Mutating a minibinder against a cyclic nucleotide-binding domain-containing protein

The target was a cyclic nucleotide-binding domain-containing protein from Desulfuromonadales.

Target sequence: MNRLPADVCARMKNDLRFFRFLSEADTAILAPYFLCRQTSAGDVLWTEGDPATVAAFVMSGKIEEKKNTEFEGRQVVVGVYTQGSVIGEFSLIDGLPRAVTAVCLEDAQLLLLPKEKLDQLLVDHPEIGIKLLKGVLLTLSIRLRKSFDRLASIF

Starting binder sequence: SDKITEEDAKIFREILKKLAKMIRKLGADAPELIEFLEEEIEEYKDYPKVVELIKELIQFIEEASQ

Predicted structure:
């Protein structure tokens, strides 16, 4: 992942105001907690089983998540995520290893939230931290739906 | 008070941590997740902001399971 110029990073952080539950005032407070990164198509953000240290807010691009099957070398696509999505969010919550591999299908711009920064945010600004956690709940509907569909396909 | 406190946020985060583990490790379905959350409502009944947040989680799970 590559760093972005400071002025691009500032504009990208300001776009957090478009995430559900966040206001423009919230984004000014949140800005120091996020890191700006840019990736290229084909880049691997993380691999299944890796230690989980960050969640990624997709500001542009397209990210594919996929999981290994019981058959070595075979993977299934869990989902594809674009602008407005959060991925790796379980690492912010449970601290367990990455459940899936995340790969950029396109060049992407990401805001990264380190787990330690979320911990600090919940201490410093609990109401804003809860707004972020509520926004993460919206991504769970896609993941829960796909998990239920996968179970149905097995039976 | 009417404000979400640091203690409320810590409780809610621990509830989410347990929920995430149930989803990933146990293969829990929507009824099982909801039953867990209903038990947490009773445990934390003296924390009205936490109860409100748990009820939002239940509604989210119900919508996702339809």

Every structure and every binding outcome described here was predicted by computation rather than measured.

We began with Ala9Trp, in the binder's first helix, where the alanine rested against the target's Ile130. With tryptophan there, predicted affinity fell. The variant could not be placed on the target with confidence, so there were no new contacts to read. Perhaps the large ring had too little room. The starting design remained the baseline.

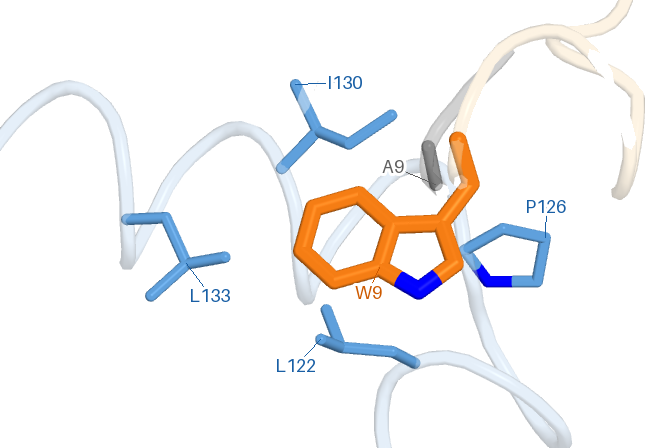
Ala9Trp near target Leu122, Pro126, Ile130 and Leu133, with the old side chain gray, the new one orange and target residues blue. Throughout, dashed lines are the polar contacts of just the one model drawn; a bond that most other predictions lack is treated as absent in the text.

Next came Thr5Ala with Arg13Asn. Thr5, in the binder's opening loop, grazed target Pro126. Arg13, in the first helix, lay against target Leu118 and Leu122, hydrogen-bonded to the Leu92 backbone and formed a salt bridge with Asp119, though it sat near the positive Lys115. The predicted binding verdict: worsened. Again the binder's placement was uncertain. Short, polar asparagine may have left those leucines uncovered, but the two mutations could not be separated.

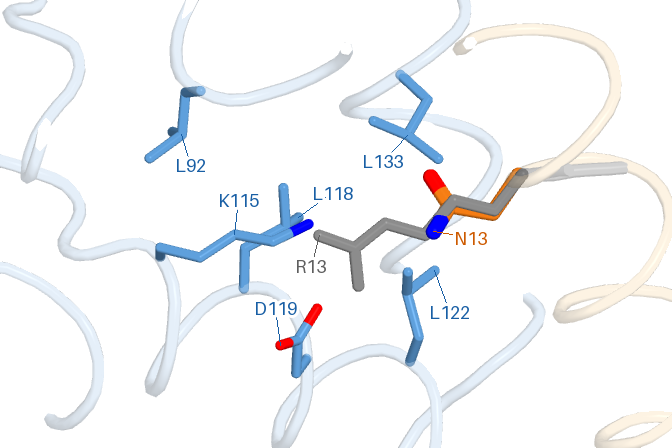
Arg13Asn near target Leu92, Lys115, Leu118, Asp119 and Leu122.

Phe60Trp enlarged a ring in the binder's third helix that lay on target Leu137 and Leu138. Next to the baseline, this variant was predicted to bind about equally well. Tryptophan kept Leu137 and exchanged Leu138 for target Phe21 and Lys134, apparently an even trade. Phenylalanine stayed.

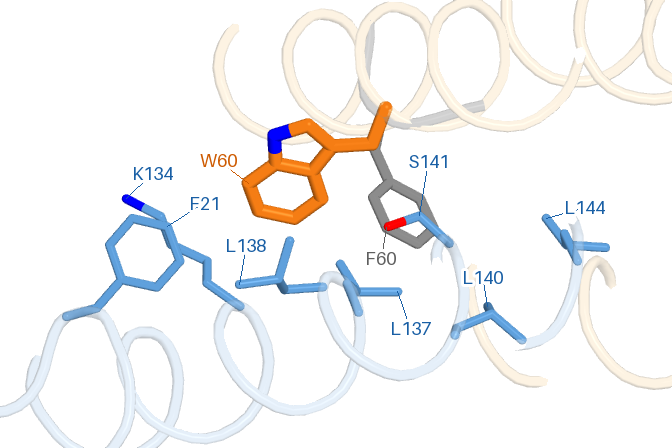
Phe60Trp near target Phe21, Lys134, Leu137 and Leu138.

Let's talk about Glu6Pro, at the start of the binder's first helix, where glutamate touched target Val123. It helped predicted binding and became the baseline. Proline held on to Val123 and added target Pro126. Its rigid ring suits the beginning of a helix, and probably matched these nonpolar neighbors better than a charged side chain did.

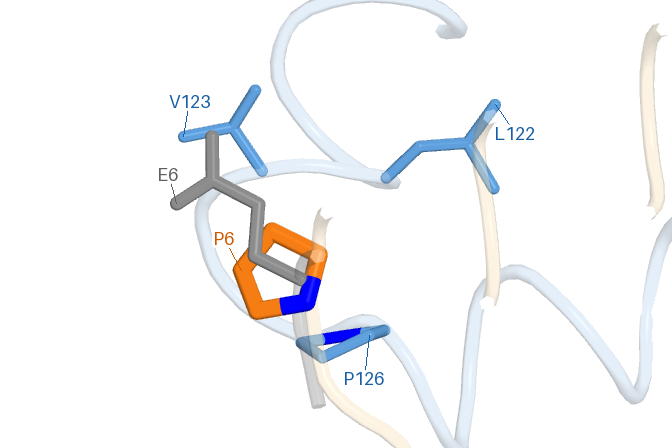
Glu6Pro near target Leu122, Val123 and Pro126.

Leu16Ile moved the branch point of a first-helix side chain that nestled against target Leu133 and Leu137. It was expected to leave binding about as it was. Isoleucine only brushed those leucines and target Ile93, while binder Arg13 picked up Leu133, possibly compensating. Leucine was retained.

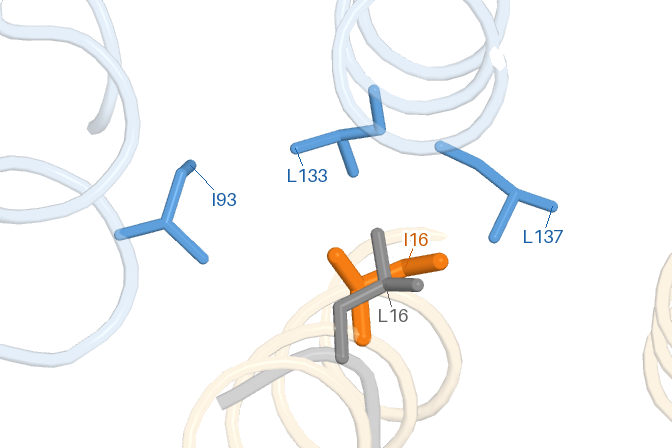
Leu16Ile near target Ile93, Leu133 and Leu137.

Ile4Val shortened a residue in the binder's opening loop that contacted target Pro126, Glu127 and Ile130. When the binder carried valine, its predicted affinity held roughly steady. The contact with Ile130 disappeared while the others survived, suggesting that this extra reach mattered little. The baseline was unchanged.

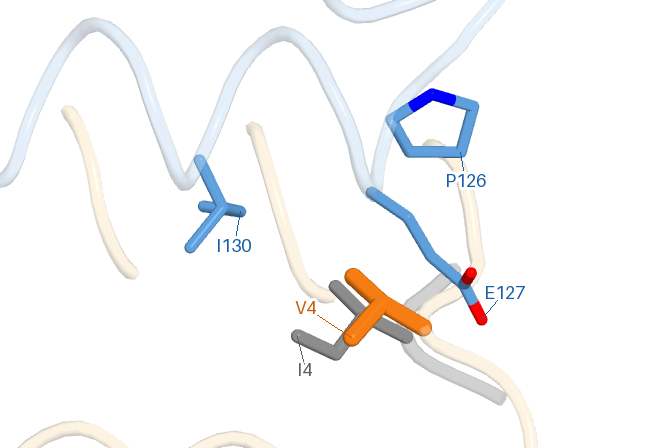
Ile4Val near target Pro126, Glu127 and Ile130.

Then Arg24Ser was paired with Ser65Val. Arg24, late in the binder's first helix, made a salt bridge with target Asp94, leaned on Leu96 and hydrogen-bonded to the Pro97 backbone. Ser65, ending the third helix, touched target Phe148. The computed verdict on binding: worsened. Serine at 24 made no lasting contact, and the valine met target Leu144 instead of Phe148. Losing arginine's reach and charge was the likelier cause, and the pair was dropped.

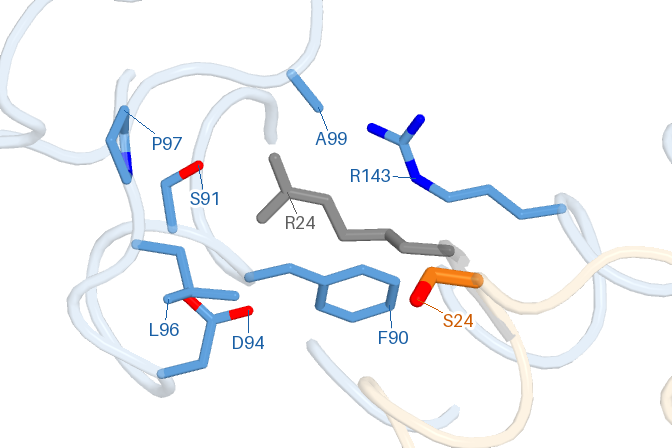
Arg24Ser near target Asp94, Leu96 and Pro97.

Arg13Tyr and Ala20Ile both fell in the binder's first helix. Arg13 still spanned the target's leucines and Asp119, close to Lys115, while Ala20 scarcely reached target Asp94. Compared with the baseline, the variant bound better in the prediction, and both mutations were carried forward. Tyrosine packed against target Ile93, Leu118, Leu122 and Leu133 and hydrogen-bonded to Lys115, replacing a like-charge encounter. Isoleucine reached target Phe90, Ile93 and Asp94. Either or both may have helped by covering more hydrophobic surface.

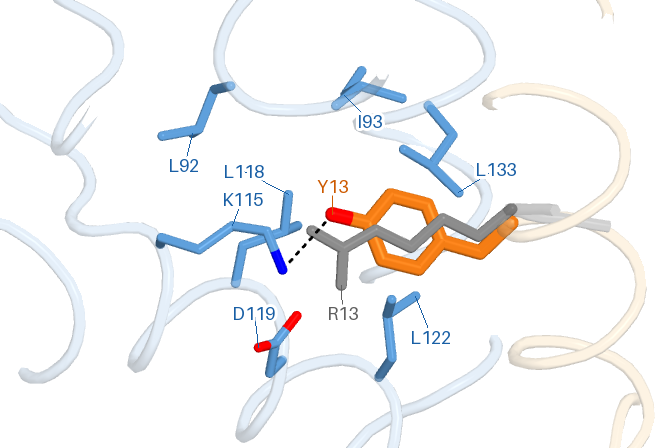
Arg13Tyr near target Ile93, Lys115, Leu118, Leu122 and Leu133.

Let's turn to Tyr13Glu, Arg24Asn and Phe60Asn together. Binder Tyr13 had the contacts just described, Arg24 engaged target Phe90, Ser91 and Asp94, and Phe60 covered target Leu137, Leu140, Ser141 and Leu144. The combination hurt predicted binding and was set aside. Glutamate formed a salt bridge with target Lys115, but approached the negative Asp119 and lost Ile93 and Leu118. Asn24 traded its partners for a hydrogen bond to target Arg143, and Asn60 made only glancing contact. The new polar links seemingly could not repay what was lost.

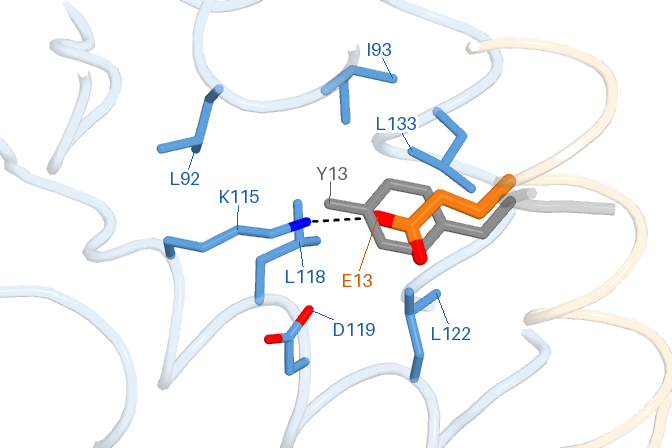
Tyr13Glu near target Ile93, Lys115, Leu118 and Asp119.

Leu19Glu put a charge at a first-helix position with no consistent target contact. It was expected to weaken binding, so leucine stayed. The binder settled into a different pose, with the glutamate paired to target Arg143 but also near the negative Glu89. That repulsion, or the loss of a leucine supporting the binder's own fold, may have outweighed the salt bridge.

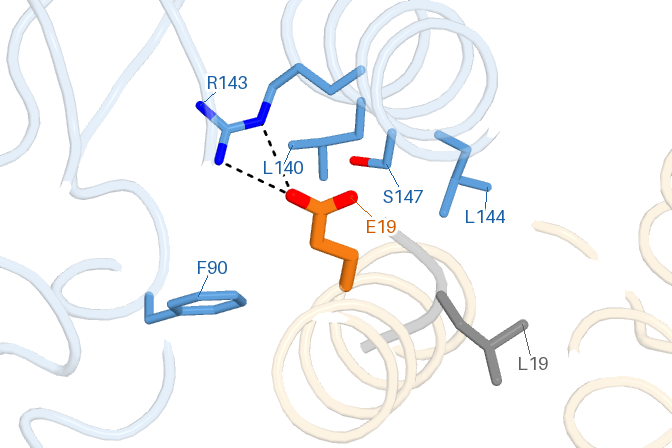
Leu19Glu near target Phe90, Leu140, Arg143 and Leu144, with the old binder laid onto the new pose.

Asp2Asn removed a charge from the binder's opening loop, where the aspartate had no regular partner on the target. With this mutation, computed affinity stayed about level. Asparagine found no partner either, as one might expect away from the interface, and it was not adopted.

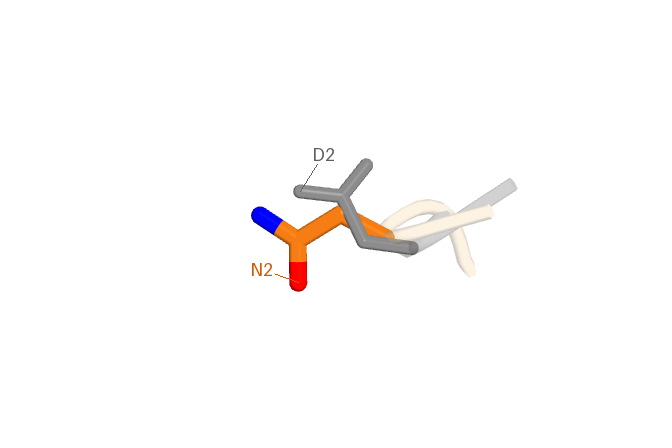
Asp2Asn, with no target residue close enough to be drawn.

Lys17Ile and Ile20Glu came next, both in the first helix. Binder Lys17 touched target Ile93 and sat near the like-charged Lys115, while Ile20 lay against target Phe90, Ile93 and Asp94. The verdict on predicted binding: greatly worsened. Isoleucine at 17 kept Ile93, but glutamate at 20 sat among target Phe90, Ile93 and Leu140, beside the negative Asp94. Placing an acid in greasy surroundings next to another acid was the more plausible cause, though it was not tested alone. Neither mutation was kept.

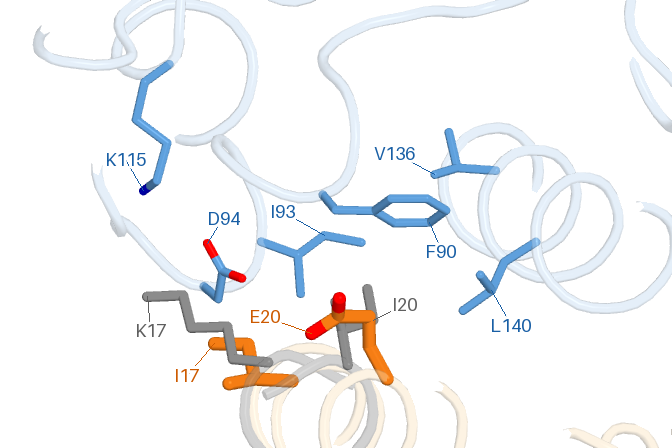
Ile20Glu and Lys17Ile near target Phe90, Ile93, Asp94, Lys115 and Leu140.

Tyr13Phe removed the hydroxyl that bonded to target Lys115 from the ring lying on Ile93 and the nearby leucines. With it came Leu57Met, in the binder's third helix, where leucine touched target Leu137. Against the baseline, this variant was predicted to bind better, and it took over. Phenylalanine kept target Ile93, Leu122 and Leu133 but gave up Lys115 and Leu118, and methionine still met Leu137. These contacts did not explain the gain, though they suggested that the hydrogen bond was dispensable.

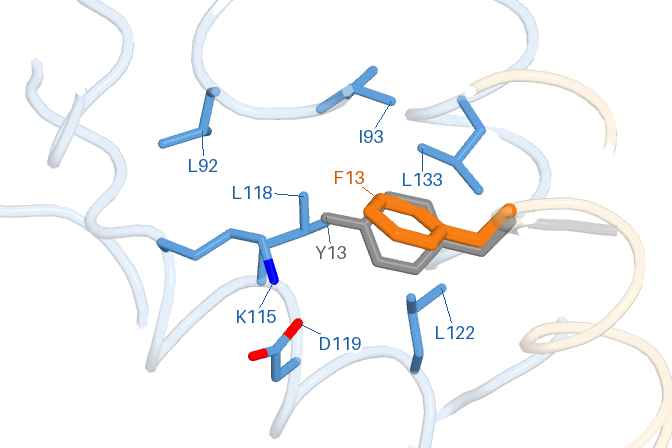
Tyr13Phe near target Ile93, Lys115, Leu118, Leu122 and Leu133.

Now consider Ala9Leu, Leu16Tyr and Met57Leu. Binder Ala9 fitted against target Leu122, Pro126 and Ile130, Leu16 against Ile93, Leu133 and Val136, and Met57 against Leu137. Together the mutations badly hurt predicted binding and were discarded. Leu9 lost Pro126, and Leu57 only skimmed Leu137. Tyr16 bonded to the target's Leu133 backbone and touched Leu133 and Leu137, but lost Ile93 and Val136. Binder Ile4, Pro6 and Phe12 also shed contacts, as if the added bulk had pushed that end of the helix away.

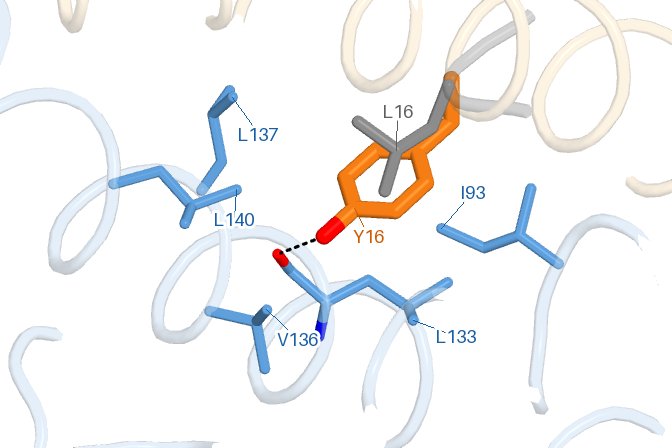
Leu16Tyr near target Ile93, Leu133, Val136 and Leu137.

Another variant combined Lys3Arg, Arg24Tyr and Lys25Tyr. Lys3, in the binder's opening loop, grazed target Glu127. In the first helix, Arg24 touched target Phe90 and paired with Asp94, and Lys25 rested on Leu96. The set was expected to weaken binding, and the baseline stood. Arg3 stayed marginal, Tyr24 lay on target Phe90 and Leu140 and bonded to Arg143, and Tyr25 moved to Phe90. However, the salt bridge to target Asp94 vanished, as did that residue's contacts with binder Ile20 and Lys21, which probably cost more than the rings supplied.

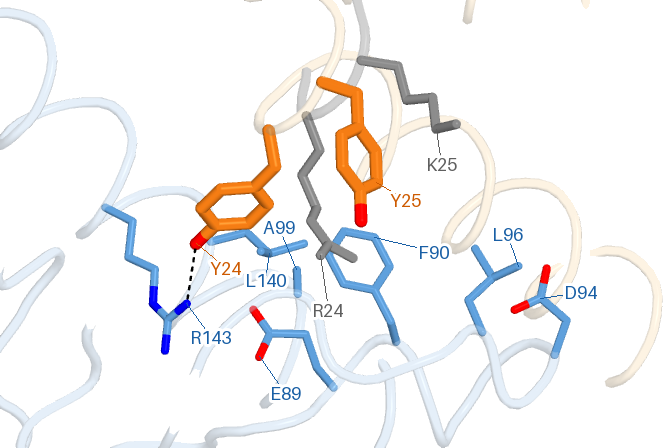
Arg24Tyr and Lys25Tyr near target Phe90, Asp94, Leu96, Leu140 and Arg143.

Thr5Ile was then tried with Ala9Leu. Binder Thr5 lightly touched target Pro126, and Ala9 sat against Leu122, Pro126 and Ile130. With both mutations aboard, predicted affinity fell sharply, and neither was retained. Ile5 made no stable contact, Leu9 reached only the partners alanine already had, and binder Ile4 lost Pro126. The contacts changed little for so large a drop, but crowding at position 9 would fit the earlier tryptophan and leucine variants.

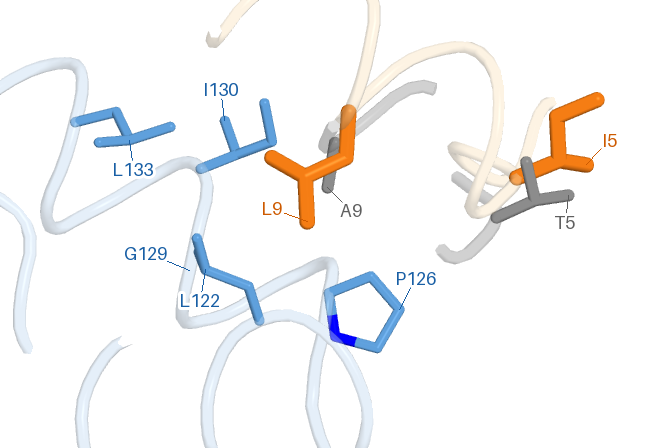
Ala9Leu and Thr5Ile near target Leu122, Pro126 and Ile130.

Phe13Tyr came with Ile23Val and Leu37Ile. In the binder's first helix, Phe13 lay on target Ile93, Leu122 and Leu133, and Ile23 on Leu140 and Leu144. Leu37, in the second helix, had no steady partner on the target. The predicted binding verdict: improved, making this the baseline. Tyrosine kept the ring's packing and hydrogen-bonded to target Lys115 and the Ile93 backbone. Valine kept both leucines, and Ile37 remained out of contact. The added bonds may have helped, but since both rings at 13 had appeared in improved variants, the hydroxyl could not be given the credit.

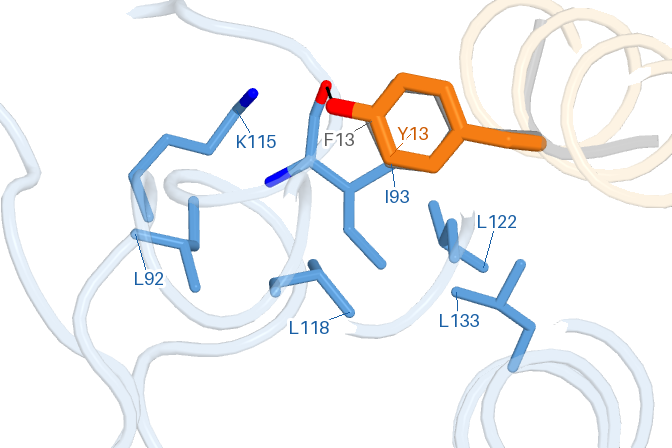
Phe13Tyr near target Ile93, Lys115, Leu122 and Leu133.

Ala9Ser and Val23Ala changed two first-helix residues, the alanine touching target Pro126 and Ile130 and the valine touching Leu140 and Leu144. Beside the baseline, this variant was predicted to bind worse. Serine kept alanine's partners, added target Leu122 and bonded to its backbone, but Ala23 hardly reached its leucines, and binder Arg24 and Lys25 lost contacts with the target's loop at Pro97 and Leu96. Thinner packing at 23 may have been responsible, though burying a hydroxyl at 9 could also have cost something.

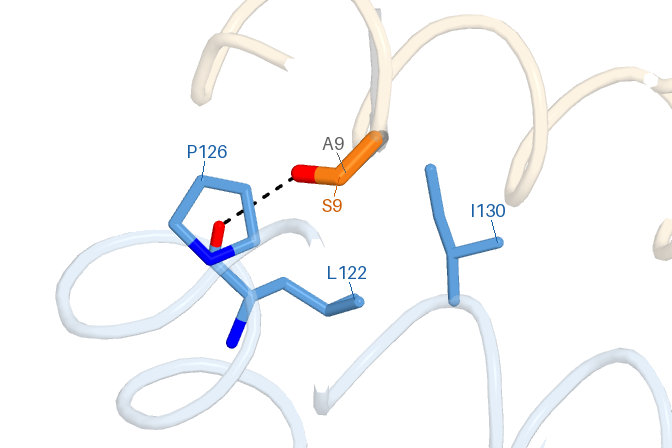
Ala9Ser near target Leu122, Pro126 and Ile130.

The best design overall was therefore the baseline carrying Glu6Pro, Arg13Tyr, Ala20Ile, Ile23Val, Leu37Ile and Leu57Met. It was predicted to bind far better than the starting design, with a confidently modelled interface.

Final binder sequence: SDKITPEDAKIFYEILKKLIKMVRKLGADAPELIEFIEEEIEEYKDYPKVVELIKEMIQFIEEASQ

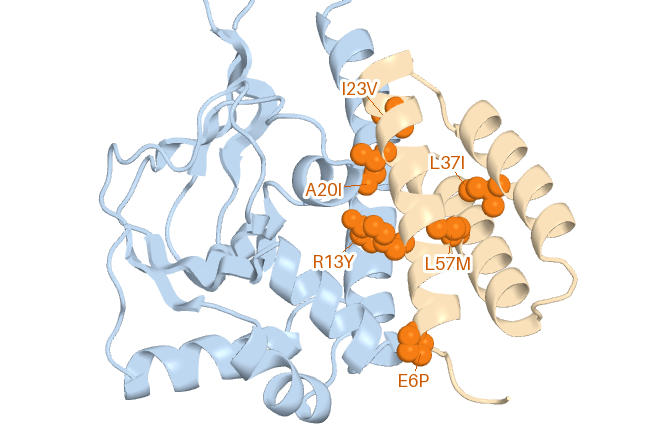
The whole final complex, with the target pale blue, the binder pale orange and the side chains that differ from the start as orange spheres.

So what did this target want? The predictions favored a largely hydrophobic face, built from the binder's first and third helices. They favored proline at binder position 6 against target Val123 and Pro126, the only gain traced to a single mutation, and a small alanine at 9. At 13 they favored an aromatic ring over target Ile93, Leu122 and Leu133. Aliphatic side chains suited the rest of that helix's face: leucine or isoleucine at 16, isoleucine at 20 against target Phe90 and Ile93, and valine or isoleucine at 23 against Leu140 and Leu144. In the third helix, methionine at 57 and a large aromatic at 60 covered target Leu137. At the edge, the favored designs kept binder Arg24 paired with target Asp94.

The predictions disfavored bulk at binder position 9 and an acid at 19. On the evidence of combined mutations only, they also argued against asparagine or glutamate at 13, tyrosine at 16, an acid at 20, alanine at 23, asparagine at 60 and replacing Arg24. A new salt bridge or hydrogen bond was not enough to rescue predicted binding in variants that gave up hydrophobic packing or the link to target Asp94.